# Design review: a minibinder against a Shouchella HK97 gp10 family protein

The target was an HK97 gp10 family phage protein from Shouchella.

Target sequence: MGLKYGQVKLASFFSRKKREILREINQAIEDTAQYIQAQAMLLAPVDEGNLKNSIQIYYLRGGTAAVVQVEADYGIYVEYGTGIYAVKGNGRSTPWTYYKGGKFYTTRGQRAQPYWNPALDLGHAYFKRRVAAIRI

Starting binder sequence: MEEKILRKVLDIMLKKHDEKLKNVDRNDTLSEYSEEELDKYVFLPAASGEVLLNFPAKVFEKVVEEELQ

Here is the predicted structure of the unmutated complex.
């Protein structure tokens, strides 16, 4: 009974374990995507229901990949603020007037209300813990 | 032995995860990447409101083959 025989059995065993590992990793990806979505929804401003509903998950490659995406195009302005309050310093420094709901409003901007970047930080840490907890 | 190989695969995956997060330019959108380029990442934040979670299967297969040798 040579080393060749033992290596063949071991390689077949690792092929089955490979499938089990991939299944567990797919689950970790799904769990992490759902966790990021949930954290972003919890951190979003209370009066931003459409923003919360725009946080979507897309599963790719049969579950070996996922994208979490905020589909509301104004979500960047909620995250970083506008006008004199813009965190990136690229906001307008003077008041402007906009029309909404049949009325004119004048504003200097809106304060940042971070929801996405904090959710990514939580999700990054969660993914590490979730992957570390995988058992086979 | 199974636990050891699982741990090595997960550690490498998490190391790639950490390296990519530190170097990612968050101004790029995910649509700017080809599928082949996306497969190089484990956790890829992109432009505000986008993140990819990915298992780079080719890297995993290479790690398993190296550990069987």
């Amino acid at each position: 009974m040579g080393l060749k025989y033992g290596q063949v059995k071991l390689a077949s065993f690792f092929s089955r374990k490979k499938r089990e590992i991939l299944r567990e990793i797919n689950q970790a990806i799904e769990d992490t995507a759902q966790y990021i979505q949930a954290q972003a929804m919890l951190l979003a401003p209370v009066d931003e229901g459409n923003l919360k509903n725009s946080i979507q998950i897309y599963y790719l490659r049969g579950g070996t990949a996922a994208v979490v995406q905020v589909e509301a195009d104004y979500g960047i302005y909620v995250e970083y603020g506008t006008g004199i309050y813009a965190v990136k310093g690229n906001g307008r420094s003077t008041p402007w007037t906009y029309y909404k709901g049949g009325k004119f409003y004048t504003t200097r901007g809106q304060r940042a209300q971070p929801y996405w970047n904090p959710a990514l930080d939580l999700g990054h840490a969660y993914f590490k813990r979730r992957v570390a907890a995988i058992r086979i | 032995m199974e636990e050891k190989i699982l741990r090595k695969v997960l550690d490498i995956m998490l190391k790639k995860h950490d390296e990519k997060l530190k170097n990612v330019d968050r101004n790029d959108t995910l649509s700017e990447y080809s599928e082949e380029e996306l497969d190089k990442y484990v956790f890829l934040p992109a432009a505000s409101g986008e993140v990819l979670l990915n298992f780079p299967a080719k890297v995993f297969e290479k790690v398993v083959e190296e550990e069987l040798q």

All structures and binding outcomes described here were computed by a structure prediction model, and none was measured.

## Ile5→His

Replacing Ile5 with histidine in the binder's first helix left predicted binding about the same. The isoleucine had rested against target Phe14, whereas histidine found no lasting partner, which suggested that this hydrophobic contact was dispensable. The starting design remained the running best.

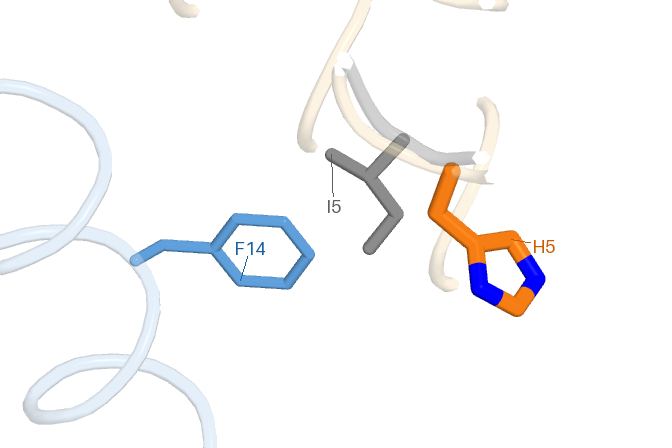
Ile5→His beside target Phe14, with the old side chain in gray, the new one in orange and the target in blue. Only one of the repeated predictions is pictured each time, with dashes for its possible hydrogen bonds; some don't hold up in repeat predictions, and the text doesn't count them.

## Arg26→Trp and Glu50→Leu

A design combining Arg26→Trp in a loop with Glu50→Leu in the second strand was predicted to bind far worse. Arginine had only grazed target Asn117 and Leu120, and tryptophan grazed Asn117 alone. Leu50 stayed against target Gln69 and reached target Val67, which binder Leu30 no longer met. Both replacements traded charge for hydrophobic surface, perhaps without burying it, but their effects could not be separated.

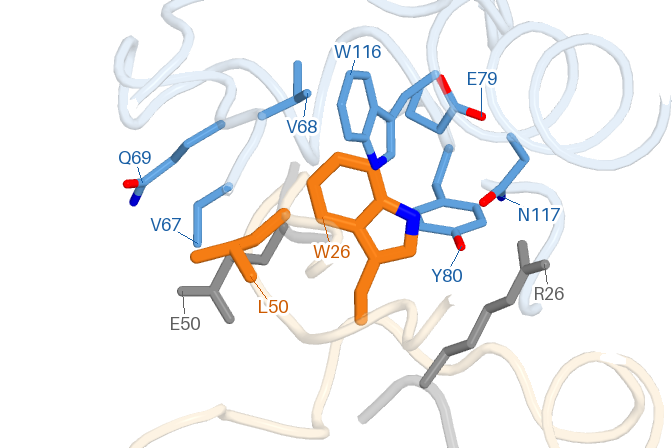
Arg26→Trp and Glu50→Leu, with the old binder laid onto the new pose, near target Val67, Gln69 and Asn117.

## Ala57→Glu and Val63→Glu

With Ala57→Glu and Val63→Glu in its third helix, the binder was predicted to bind better, and this design became the running best. Glu57 reached target Leu22, where the shorter alanine had made no lasting contact. Position 63 had no stable partner before or after. The first helix added contacts with target Phe14, Lys17 and Ile136, while some others lapsed, including that of binder Leu53 with target Ile36. The longer side chain at 57 may have helped, but the gain belonged to the pair.

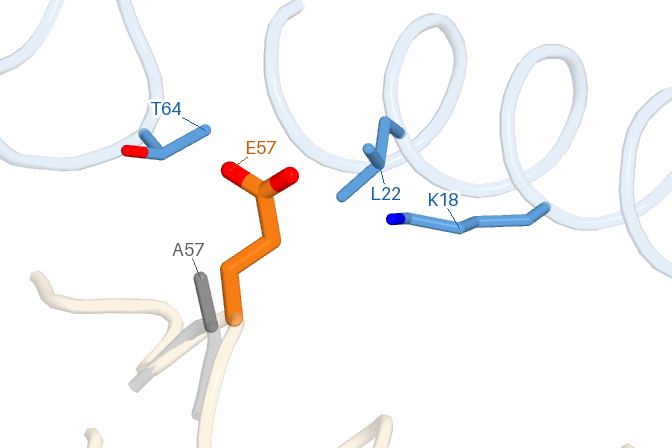
Ala57→Glu with target Lys18, Leu22 and Thr64.

## Glu2→Leu and Glu50→Thr

Glu2→Leu in the first helix and Glu50→Thr in the second strand made little difference to predicted binding, and were not kept. Leu2 retained target Phe13 and Phe14 but let go of target Leu10. Thr50 hydrogen-bonded to target Gln69, which glutamate had simply leaned against. A negative charge at 50 therefore seemed unnecessary, at least with this small polar substitute.

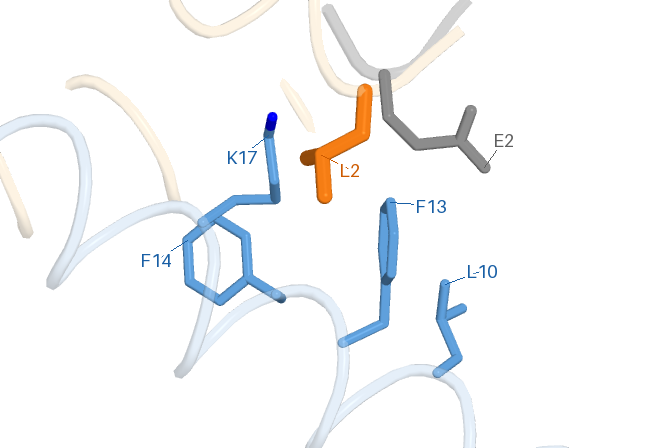
Glu2→Leu among target Leu10, Phe13, Phe14 and Lys17.

## Asn54→Glu

On its own, Asn54→Glu in the second strand gave a design predicted to bind worse than the running best. The hydrogen bond to target Arg61 became a salt bridge, and glutamate also touched target Ala65. Farther away, binder Arg7 lost its hydrogen bond to the backbone of target Ala132, and binder Glu2 left target Leu10 and Phe13. Binder Asp39 had paired with that arginine from the start, so a second acid may have added little.

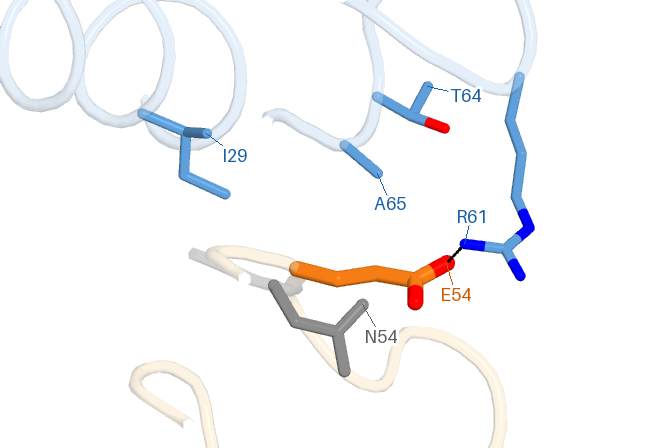
Asn54→Glu near target Arg61, Thr64 and Ala65.

## Leu14→Phe and Leu53→Tyr

Predicted binding worsened when Leu14→Phe in the first helix accompanied Leu53→Tyr in the second strand. Phe14 kept target Val131 and added Phe127. Tyr53 preserved the backbone hydrogen bond to target Ala66, exchanged side-chain contacts with target Ala33 and Ala66 for Ile36, and hydrogen-bonded to target His124. Meanwhile, binder Phe43 lost target Ile36, Leu120 and Gly123. The larger rings may have crowded it out of place, although neither was tested alone.

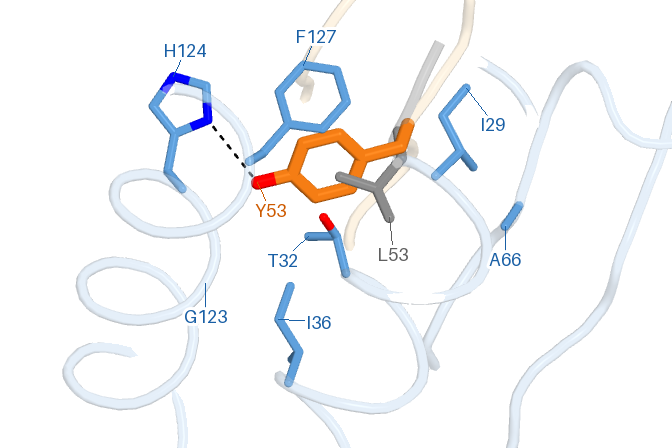
Leu53→Tyr among target Ile29, Thr32, Ile36, His124 and Phe127.

## Pro45→Phe

The design carrying Pro45→Phe in the first strand was predicted to bind worse. Proline had only brushed target Leu120, while phenylalanine lay against both Leu120 and His124. Contacts also rearranged along the first helix, where binder Glu2 left target Leu10 and Phe14 and formed a salt bridge with target Arg16. Proline's restraint on the backbone may have been worth more than the added hydrophobic contact.

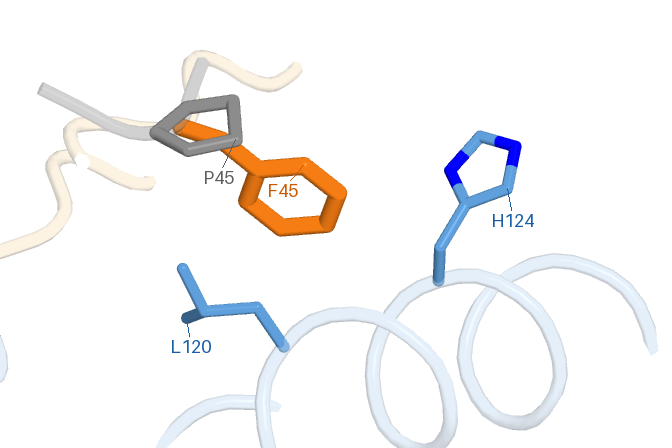
Pro45→Phe beside target Leu120 and His124.

## Leu6→Met, Leu52→Ile and Asn54→Asp

Together, Leu6→Met in the first helix and Leu52→Ile and Asn54→Asp in the second strand made predicted binding worse. Met6 kept target Phe14, Lys17 and Ile21 but lost Ile136, and position 52 remained marginal to the interface. Asp54 formed a salt bridge with target Arg61 and touched target Ala65, as glutamate had. The result was consistent with a preference for neutral asparagine at 54, though the other replacements could have contributed.

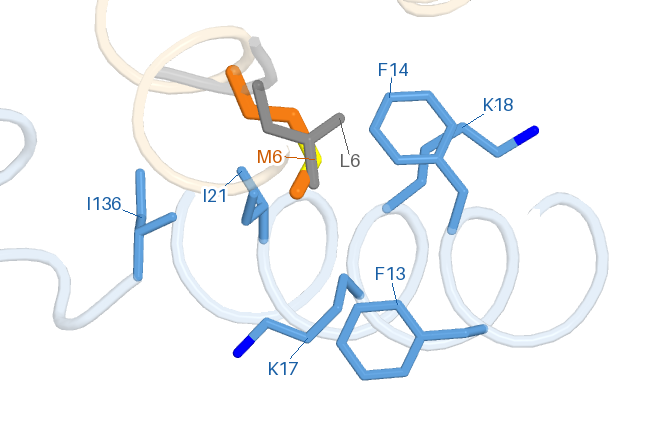
Leu6→Met with target Phe14, Lys17, Ile21 and Ile136.

## Phe43→His, Pro45→Met and Glu50→Leu

This design placed Phe43→His, Pro45→Met and Glu50→Leu in the binder's strands and was predicted to bind far worse. Phe43 had nestled among target Ile36, Leu120, Gly123 and His124. Neither His43 nor Met45 held on to the target, and the binder shifted position, although Leu50 met target Val67 as well as Gln69. The smaller, more polar histidine probably suited that largely hydrophobic patch poorly, but its share of the loss was uncertain.

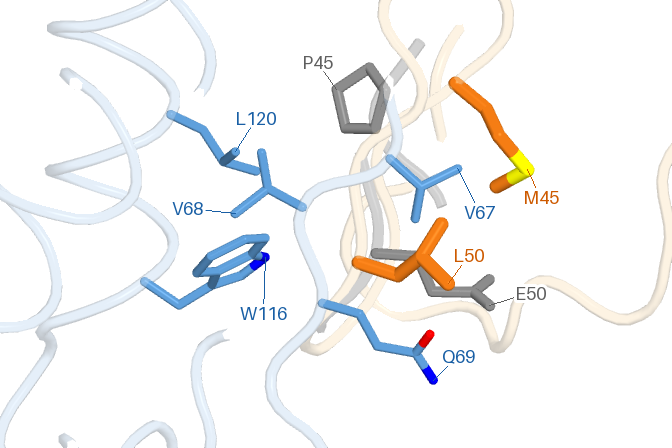
Glu50→Leu and Pro45→Met near target Val67, Gln69, Trp116 and Leu120.

## Phe43→His, Gly49→Trp and Glu50→Gln

Combining Phe43→His with Gly49→Trp, in the loop between the strands, and Glu50→Gln produced a large drop in predicted binding. Trp49 kept the backbone hydrogen bond to target Val70 and spread across target Gly75, Ile76, Glu79, Tyr80 and Trp116. Gln50 lay against target Val67 and Gln69. Yet His43 again disengaged, and the binder again moved. The repetition pointed to the loss of Phe43 without isolating it, and the broad tryptophan contact did not rescue the design.

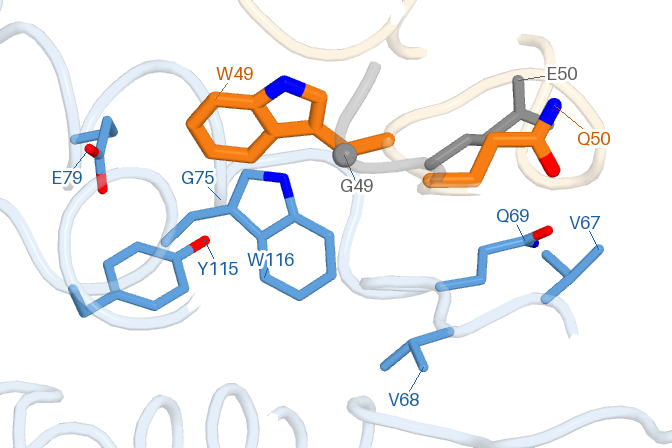
Gly49→Trp and Glu50→Gln with target Val67, Gln69, Gly75, Glu79 and Trp116.

## Glu2→Leu, Asp28→Lys and Ser48→Gly

Glu2→Leu, joined by the loop replacements Asp28→Lys and Ser48→Gly, gave a design predicted to bind better, and all three were carried forward. Leu2 again kept target Phe13 and Phe14 while losing target Leu10. Position 28 had no lasting partner in either form, and Gly48, like serine, only skimmed the target around Val70. These contacts did not explain the gain. Since Leu2 had earlier appeared without a net benefit, loop flexibility or overall charge may have played a part.

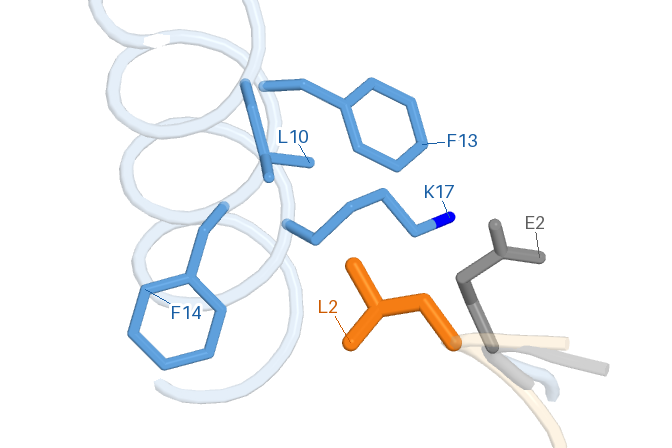
Glu2→Leu beside target Leu10, Phe13, Phe14 and Lys17.

## Leu30→Val

With the loop replacement Leu30→Val, the binder was predicted to bind about as well as the running best, which stayed in place. Leucine had rested on target Val67, and the shorter valine scarcely reached it. That contact apparently contributed little.

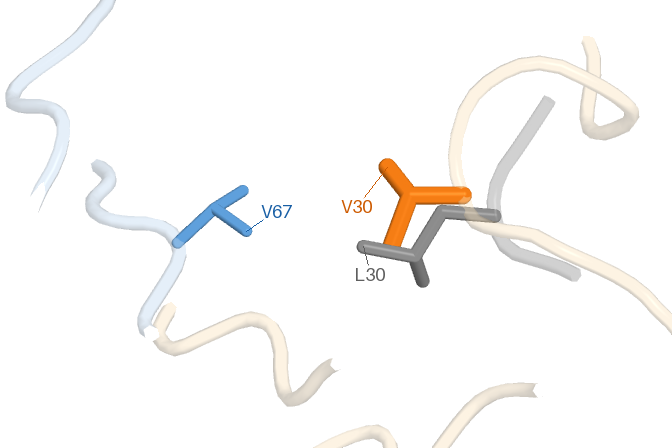
Leu30→Val next to target Val67.

## Leu14→Trp, His17→Asn and Phe55→Leu

Predicted binding held roughly level with Leu14→Trp and His17→Asn in the first helix and Phe55→Leu in the second strand, so the design was not kept. Trp14 met target Phe127 and Lys128 instead of Val131, and Asn17 lost histidine's faint contact with target His124. Leu55 retained target Ile25 and the backbone hydrogen bond to target Thr64, trading target Leu22 for Phe127. Other hydrophobic residues seemed tolerable at 14 and 55, although gains and losses could have cancelled.

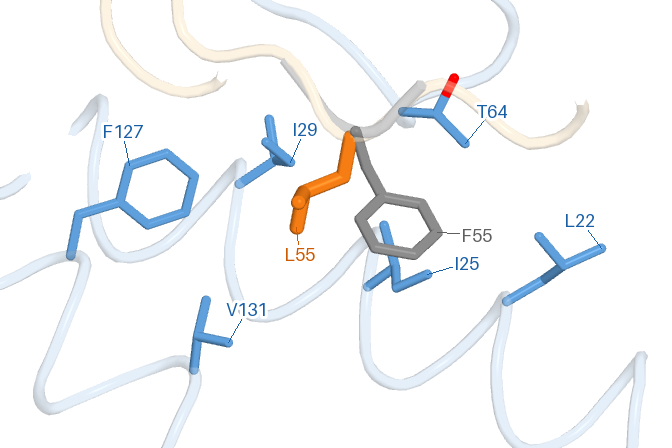
Phe55→Leu among target Leu22, Ile25, Thr64 and Phe127.

## Leu6→Arg and Phe55→Asn

A binder bearing Leu6→Arg and Phe55→Asn was predicted to bind far worse. Arg6 touched the same target residues as leucine had: Lys17, Ile21 and Ile136. Asn55 kept target Ile25 and the backbone bond to Thor64, and hydrogen-bonded to target Asn26 and the backbone of target Leu22. Elsewhere, binder Arg7 lost contacts with target Val131 and Ala132. Burying polar groups against hydrophobic surface means stripping away their water, a cost the new hydrogen bonds probably did not repay.

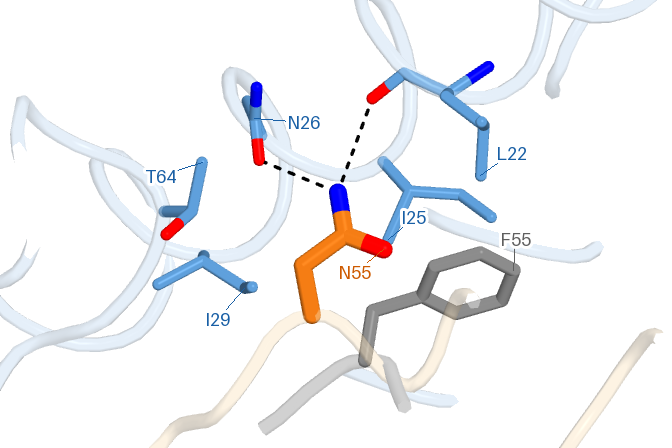
Phe55→Asn with target Leu22, Ile25, Asn26 and Thr64.

## His17→Asn

Made alone, His17→Asn yielded a design predicted to bind better, which became the running best. Like histidine, asparagine only grazed target His124. The gains lay nearby in the first helix, where binder Leu10 met target Val131 and binder Leu14 added target Phe127 and Lys128, although binder Phe43 lost target Leu120. The smaller side chain may have let the helix settle closer, a benefit that Trp14 or Leu55 could have masked earlier.

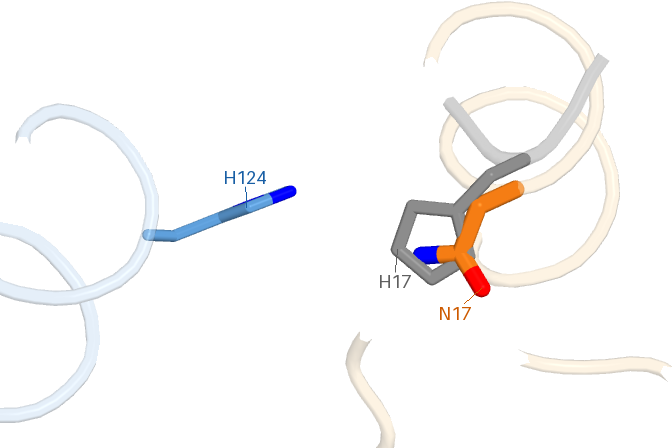
His17→Asn beside target His124.

## Leu6→Asp, Asp18→Leu and Glu50→His

Leu6→Asp and Asp18→Leu in the first helix, together with Glu50→His, left predicted binding far worse, and none was kept. Asp6 lost target Ile21 and hardly reached Ile136. Leu18 gave up aspartate's hydrogen bond to target His124 and its salt bridge with target Lys128. His50 stayed against target Gln69 and added a hydrogen bond to it. The helix replacements seemed the likelier causes, since one put a charge against hydrophobic surface and the other removed a matched charge.

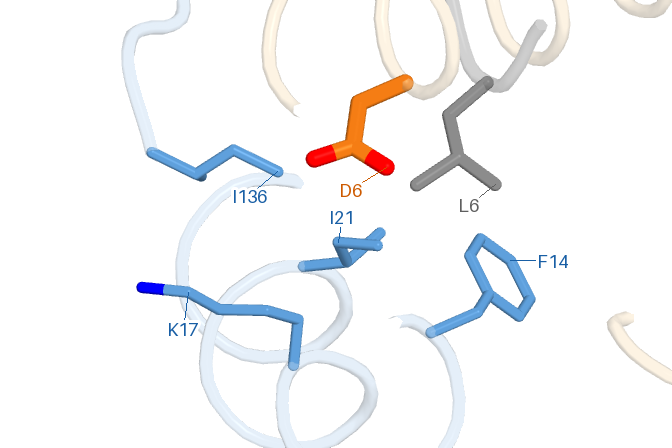
Leu6→Asp near target Phe14, Lys17, Ile21 and Ile136.

## The overall best design

The top-ranked design carried Glu2→Leu, His17→Asn, Asp28→Lys, Ser48→Gly, Ala57→Glu and Val63→Glu. It was predicted to bind far better than the starting design, and its interface was modelled with confidence.

Final binder sequence: MLEKILRKVLDIMLKKNDEKLKNVDRNKTLSEYSEEELDKYVFLPAAGGEVLLNFPEKVFEKEVEEELQ

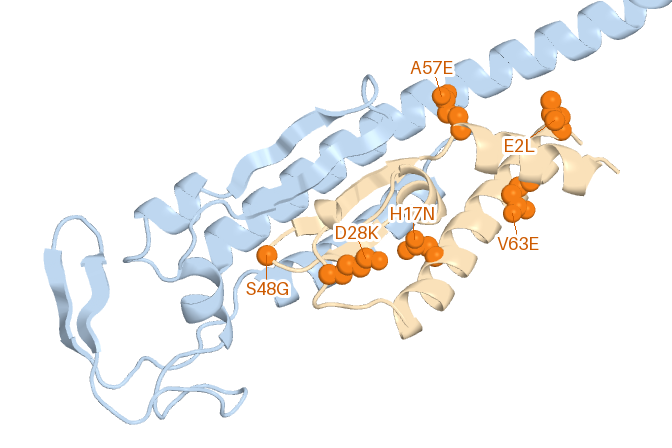
The whole final complex, with the target in pale blue, the binder in pale orange and the side chains that differ from the start as orange spheres.

## What the predictions favored for this target

The predictions favored a binder that paired with the target's strand, through backbone hydrogen bonds from binder Gly49, Val51, Leu53 and Phe55 to target Val70, Val68, Ala66 and Thr64, respectively. Hydrophobic side chains reached from the binder's strands onto the target's helices: Val51 to target Trp116 and Leu120, Leu53 to target Ile29 and Phe127, Phe55 to target Leu22 and Ile25, and Phe43 to target Ile36, His124 and Phe127.

Along the binder's first helix, the favored arrangement set Leu6 against target Ile21 and Ile136, and binder Leu10 and Leu14 against target Val131. Polar anchors accompanied them, with binder Arg7 bonding to the backbone near the target's C-terminus and binder Asp18 engaging target His124 and Lys128. Asparagine at binder position 17 was the only replacement predicted to help on its own. The other gains came from grouped replacements at or beyond the edge of the interface.

The predictions argued against an acid at binder position 54 and phenylalanine at 45. On the weaker evidence of combined replacements, they also disfavored polar or charged side chains at 6, 43 and 55, tyrosine at 53, and leucine at 18 or 50. Added contacts alone were a poor guide, since new salt bridges, hydrogen bonds and aromatic contacts all appeared in designs predicted to bind worse.